# Editing a minibinder against an OsmC-like protein

The target is an OsmC-like protein from Actinomycetes, and the binder is a helical miniprotein of 84 residues.

Target sequence: MTTLSPFGVTAGAGSLRPVAGVTLPHTWTTDGIVGHPASNGAQVLHLAVAVCVLDDTFREALELGIEVTGVAATADGTFDDGWRSTGIVYTLTVDSPAAADDIARLVARVDDVAEIPQALRAGTDVRRSTGD

Starting design: SREERELAELRREAQDIYTRYEYLLFTAVGDIKDDDFREMARLMQELLRAFARGASFAAIRRLLRAASDLLEQIERDVEAARRQ

Predicted complex (target, then binder):
Amino acid sequence: MTTLSPFGVTAGAGSLRPVAGVTLPHTWTTDGIVGHPASNGAQVLHLAVAVCVLDDTFREALELGIEVTGVAATADGTFDDGWRSTGIVYTLTVDSPAAADDIARLVARVDDVAEIPQALRAGTDVRRSTGD
Amino acid sequence: SREERELAELRREAQDIYTRYEYLLFTAVGDIKDDDFREMARLMQELLRAFARGASFAAIRRLLRAASDLLEQIERDVEAARRQ
């Protein structure tokens, strides 16, 4: 899994922050989160997944007492003939001096609690607001 | 143990600071000074590192006081902006 589709995205912060892309303010790092590409709705959908798991990695690291120097995430997916998403896969990479077992525990915890992946797994309803 | 309970309490204080600050970012980011935004991020990063490396309770409390003081200043700045 080393090649992203045209809809695949990368986001990173800290030691794993990409050089260029869209910069988002970030509670845990002064230089922020950088994500790319972000040129269309499919890429931005995947960025929402990547940014959520990346950001939650810092939050959950505080809870677990695990040092995090940097985080990178990718998200990618496929679409059917009607341009409906048929699935999203994300990756999470943590730059940390912690033991591999601690990092694995952190990554598993993030997968368990991350809000955007959970909303997508649940199939959160989306409706257009209309007047009467 | 007693040390584990005290560490857990300090961690909860850090989580409280994070939660309160996140609320301000969500609702009032435009009223937060850039320098304060950057300094809060630095303090949160230092807190995370301090807990992970087993820093002394005194060092953690110093970071918590700094972050809490800055957060209270940010809260005051946001309140003042809303009154304008």

The binder meets the target with its first two helices. Helix 1 runs from the target's L62 and E63 past R59 and D55 to a loop carrying T27 and W28. Helix 2 follows that loop, crosses the target's A61 and L62, and reaches another loop at I66 and E67.

All structures and effects here come from computer predictions, not measurements.

## Step 1: Position 38

The first edit is R to M at position 38, in helix 2. The arginine hydrogen-bonds to the backbone of the target's T30 and forms a salt bridge with D31.

Versus the starting design, the variant is predicted to be about as good a binder, and the edit is dropped. Methionine rests against T30, and new packing elsewhere may offset the lost polar contacts.

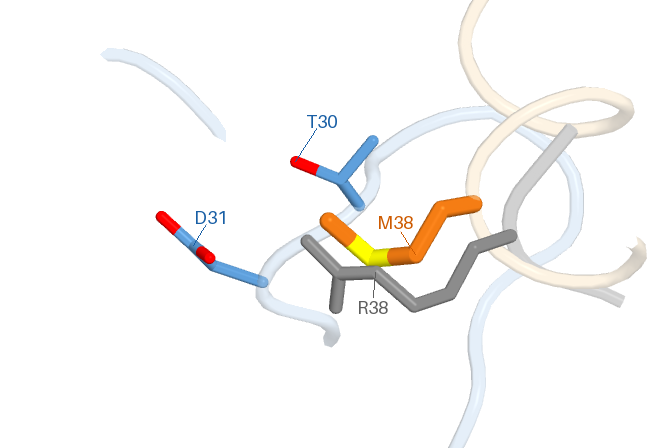
R to M at position 38, with the old side chain in gray, the new one in orange and the target's T30 and D31 in blue. Here and below, any dashes link polar atoms that lie close in one sampled model; the description keeps to bonds found in a majority of the models.

## Step 2: Positions 14, 21, 42 and 52

This step combines A to L at position 14, Y to M at 21, R to Q at 42 and A to L at 52. On the target, the old residues respectively graze L62, lie against T27, graze T30, and nestle against I66 and E67.

Judged against the starting design, the variant's modelled hold is far looser. It cannot be placed reliably on the target, so no single edit can be blamed.

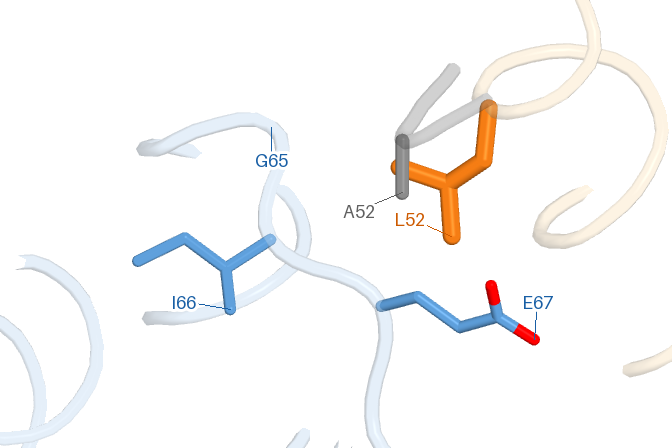
A to L at position 52, beside the target's G65, I66 and E67.

## Step 3: Position 52

Next comes A to Y at position 52 alone, replacing the helix 2 alanine that faces the target's I66 and E67.

Computed affinity declines steeply. Tyrosine keeps those contacts, reaches the target's G65, P97 and A98, and hydrogen-bonds to the P97 backbone. More contact need not mean a better fit: the ring may be too bulky for the helix to sit comfortably.

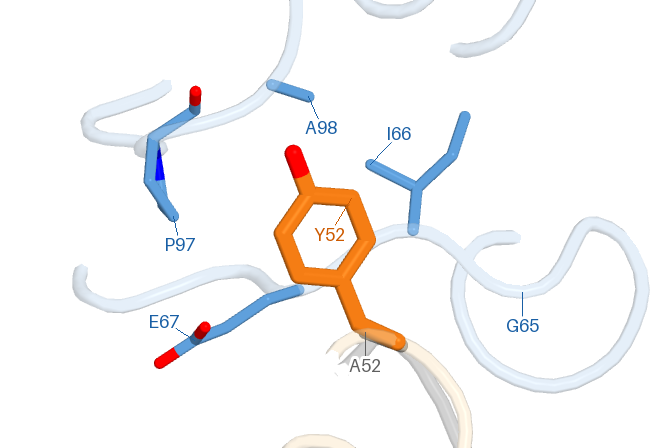
A to Y at position 52, with the target's G65, I66, E67, P97 and A98.

## Step 4: Position 49

The edit is R to K at position 49, where the helix 2 arginine forms a salt bridge with the target's E67.

The predictions suggest this is favorable to binding, and the variant becomes the best design so far. Lysine keeps the positive charge and lies against E67 without the salt bridge. The contacts do not explain the gain.

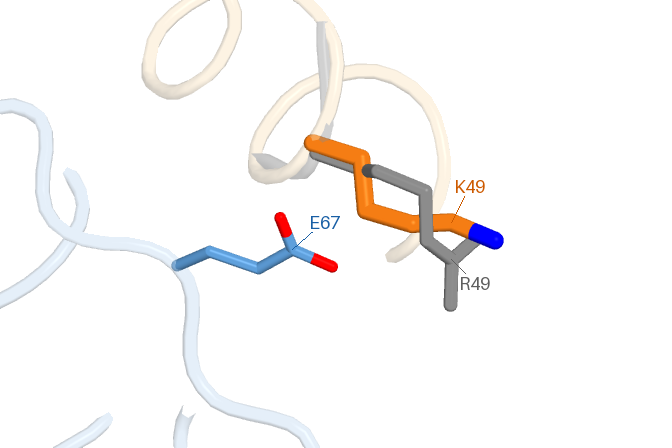
R to K at position 49, next to the target's E67.

## Step 5: Positions 14 and 38

Here A to T at position 14 joins R to M at position 38. The alanine now sits against the target's L62, while the arginine only brushes T30 and D31.

The predicted outcome for engagement of the target is a large loss. Threonine still meets L62 and methionine meets T30, but the binder's Q15 loses its packing against L62. Since the methionine was harmless earlier, suspicion falls on threonine, whose branched, polar side chain may suit this helical site poorly.

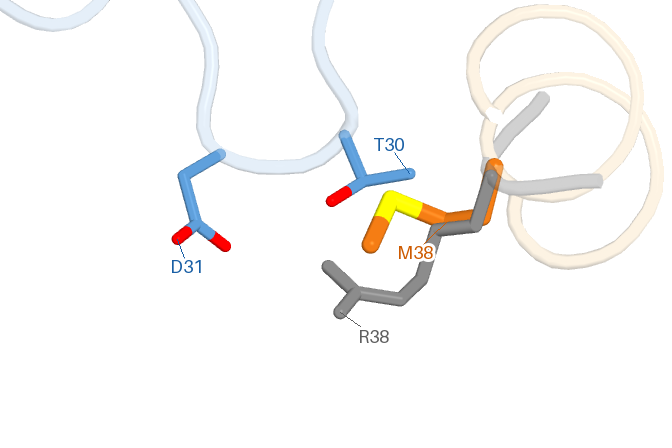
R to M at position 38, near the target's T30 and D31.

## Step 6: Position 22

This step tries E to G at position 22, in helix 1. The glutamate lies near the target's D55, which is also negatively charged.

The edit weakens predicted affinity. Glycine makes no lasting contact, and the binder's Q15 slips off the target's L62. Any relief from repulsion is perhaps outweighed by glycine's tendency to loosen a helix.

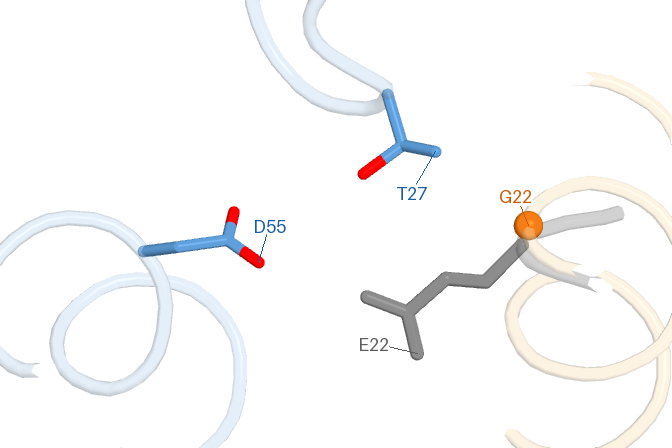
E to G at position 22, with the target's T27 and D55.

## Step 7: Positions 15 and 22

The edits are Q to M at position 15 and E to D at position 22. The glutamine touches the target's L62 and hydrogen-bonds to E63, and the glutamate neighbors D55.

Versus the best design so far, this variant is expected to be the stronger binder, so both edits stay. Methionine lies across the target's R59 and L62. Aspartate remains near D55 but gains a hydrogen bond to the target's T27. The greasy packing, the new bond or both could be responsible.

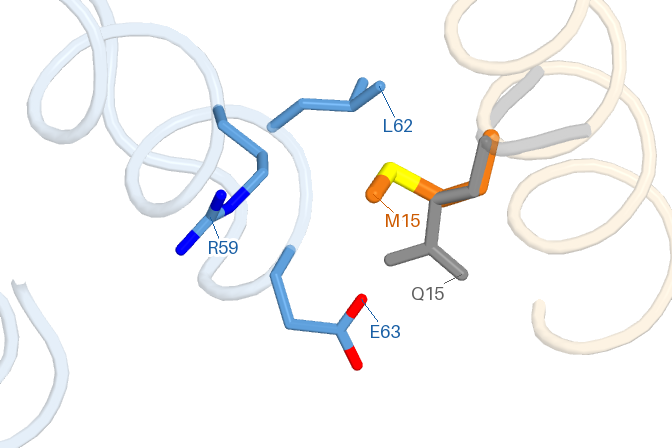
Q to M at position 15, with the target's R59, L62 and E63.

## Step 8: Position 49

Now comes K to H at position 49, replacing the lysine that leans on the target's E67.

The modelled hold on the target is looser. Histidine still touches E67, but the binder's Q45 loses its hydrogen bond to the target's V68 backbone, and packing against the target's P25 and T30 fades. These indirect changes may account for the decline.

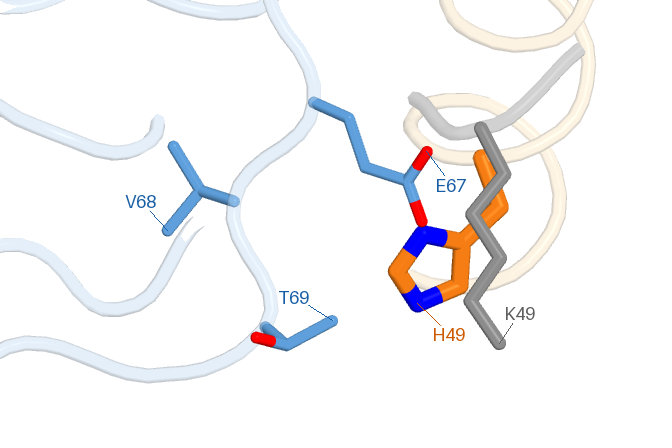
K to H at position 49, beside the target's E67, V68 and T69.

## Step 9: Positions 14, 45, 48 and 52

This step makes A to L at position 14, Q to V at 45, L to V at 48 and A to N at 52. In that order, the old residues skim the target's L62, hydrogen-bond to its V68 backbone, cover A61 and L62, and touch I66 and E67.

In silico, affinity falls sharply, and no trustworthy bound arrangement emerges. Valine's side chain can neither hydrogen-bond like glutamine nor reach as far as leucine, but any of the edits could contribute.

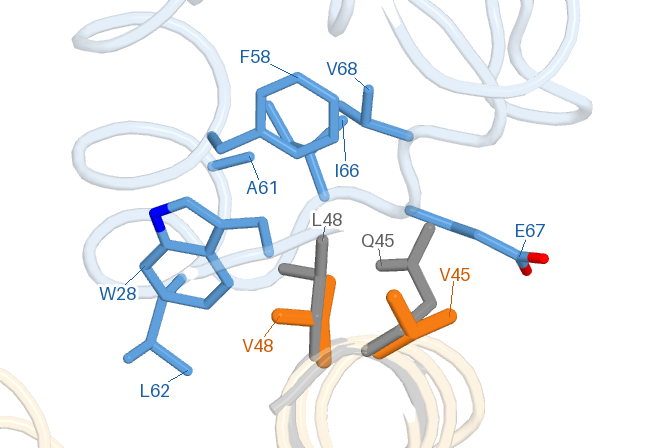
Q to V at position 45 and L to V at position 48, laid onto the earlier design's pose, with the target's W28, F58, A61, L62, I66, E67 and V68.

## Step 10: Position 37

The edit is F to Q at position 37, where the helix 2 phenylalanine presses on the target's P25.

This appears favorable to computed binding and is carried forward. Glutamine hardly reaches P25, and the binder's R38 stops packing against the target's T30. A polar residue may suit this edge of the interface, though the contacts offer no clear reason.

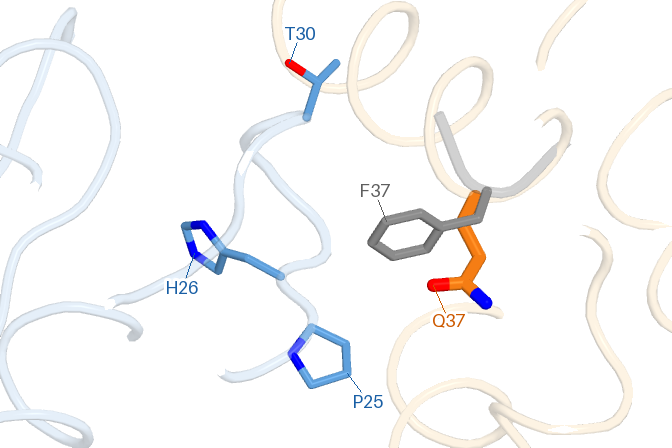
F to Q at position 37, with the target's P25, H26 and T30.

## Step 11: Position 50

Next is A to G at position 50, a helix 2 site with no consistent target contact.

The predicted result for engagement is essentially no change, so alanine stays. Glycine also keeps clear of the target, which probably explains the indifference.

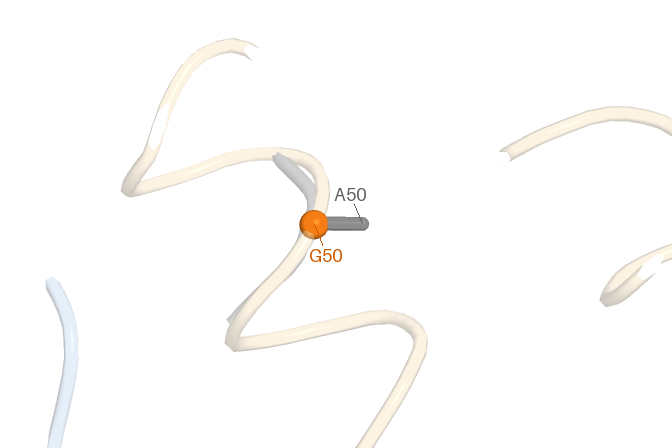
A to G at position 50, with no target residue close enough to draw.

## Step 12: Positions 13, 15, 45 and 66

The edits are E to Q at position 13, M to R at 15, Q to H at 45 and A to Q at 66. The methionine rests on the target's R59 and L62, and the glutamine bonds to its V68 backbone. Binder positions 13, in helix 1, and 66, in helix 3, make no persistent contact.

The set improves predicted affinity and is kept whole. Arginine forms a salt bridge with the target's E63, histidine preserves the V68 bond, and both new glutamines stay off the interface. The binder's R11 and Y18 also gain hydrogen bonds to E63, the former to its backbone. This polar network is a plausible cause, though no edit is tested alone.

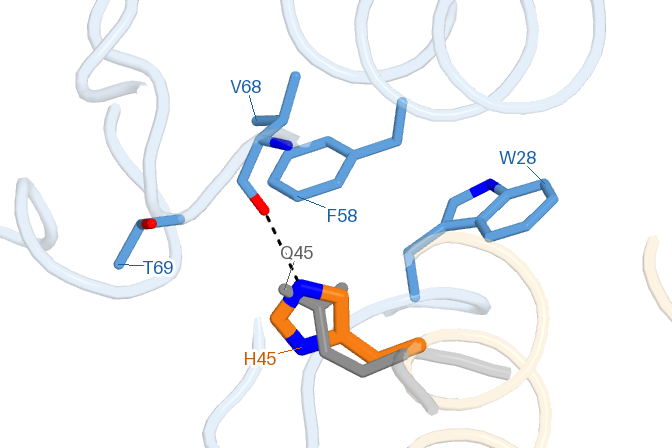
Q to H at position 45, with the target's W28, F58, V68 and T69.

## Step 13: Position 48

This step tries L to P at position 48. The leucine, in helix 2, sits among the target's F58, A61, L62 and E67.

Versus the best design so far, the variant is predicted to be a far weaker binder. Proline touches only the target's W28 and L62, and the bond from the binder's H45 to the target's V68 disappears. Proline likely distorts the helix while leaving a mostly hydrophobic patch underfilled.

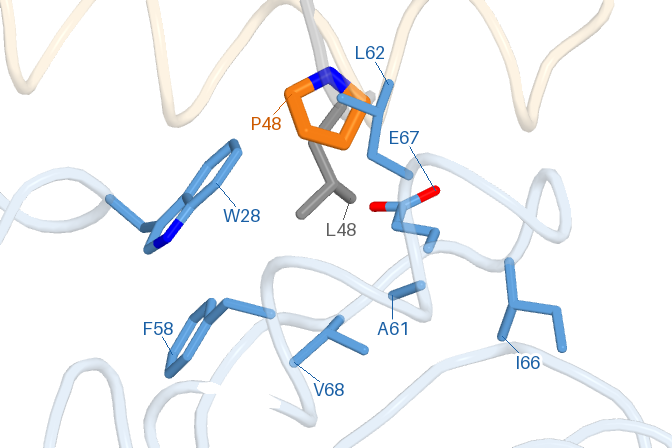
L to P at position 48, among the target's W28, F58, A61, L62, I66, E67 and V68.

## Step 14: Position 49

The edit is K to Y at position 49, where lysine still lies against the target's E67.

The computed hold is neither clearly firmer nor looser, and lysine stays. Tyrosine also rests on E67, while the binder's H45 gains contact with the target's W28. Positive charge seems dispensable here.

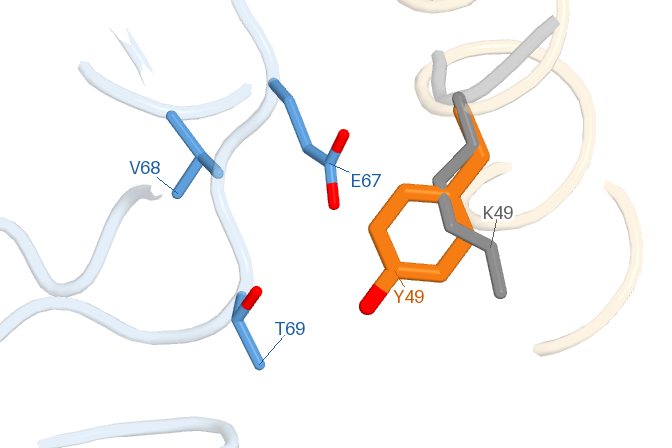
K to Y at position 49, with the target's E67, V68 and T69.

## Step 15: Position 49

With K to R at position 49, the lysine beside the target's E67 reverts to the original residue.

In silico, affinity is on par with the best design so far, which stands. The salt bridge to E67 returns, while the binder's H45 switches its hydrogen bond from the target's V68 backbone to that of W28. Lysine's earlier advantage apparently depends on the surrounding sequence.

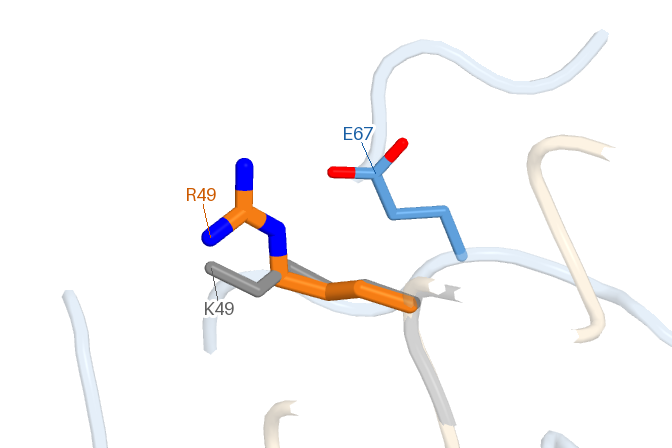
K to R at position 49, facing the target's E67.

## Step 16: Positions 11, 14, 18 and 26

Helix 1 receives R to K at position 11, A to I at 14, Y to E at 18 and F to G at 26. The arginine bonds to the target's backbone at L62 and E63, and the alanine touches L62. The tyrosine lies on W28 and R59 and bonds to E63, while the phenylalanine grazes D55.

Together, the edits look strongly unfavorable to predicted binding. Lysine keeps only the E63 backbone bond, isoleucine still meets L62, and glycine has no stable partner. Glutamate gains a salt bridge with R59 but lacks tyrosine's bond to E63. A thinner network around E63 or crowding at L62 could explain the drop.

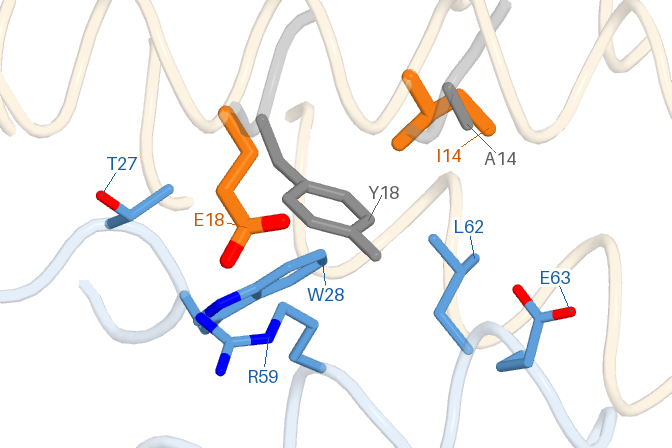
Y to E at position 18 and A to I at position 14, with the target's T27, W28, R59, L62 and E63.

## The final design

The best design overall comes from step 12 and is predicted to bind far better than the start. Its new residues are Q13, R15, D22, Q37, H45, K49 and Q66.

Final sequence: SREERELAELRRQARDIYTRYDYLLFTAVGDIKDDDQREMARLMHELLKAFARGASFAAIRRLLRQASDLLEQIERDVEAARRQ

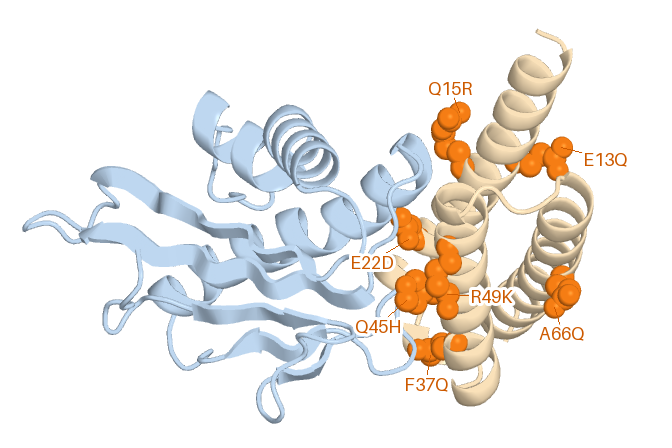
The final complex, with the target in pale blue, the binder in pale orange and side chains that differ from the start as orange spheres.

## What this target wants

The predictions favor a hydrophobic center, with the binder's M44, L48 and F51 covering the target's W28, F58, A61 and L62. Alongside, they favor alanine at binder positions 14 and 52. Every variant with something larger there fares much worse, though only tyrosine at 52 is tested alone.

Around that center, the favored design offers polar partners: R11, R15 and Y18 for the target's E63, D22 for its T27, H45 for its V68 backbone and R53 for its E67. Binder position 49 ultimately accepts lysine, arginine or tyrosine, and position 37 does better with glutamine than phenylalanine.

The predictions argue against proline at binder position 48, glycine at 22, histidine at 49 and bulk at 52, even when that bulk touches more of the target.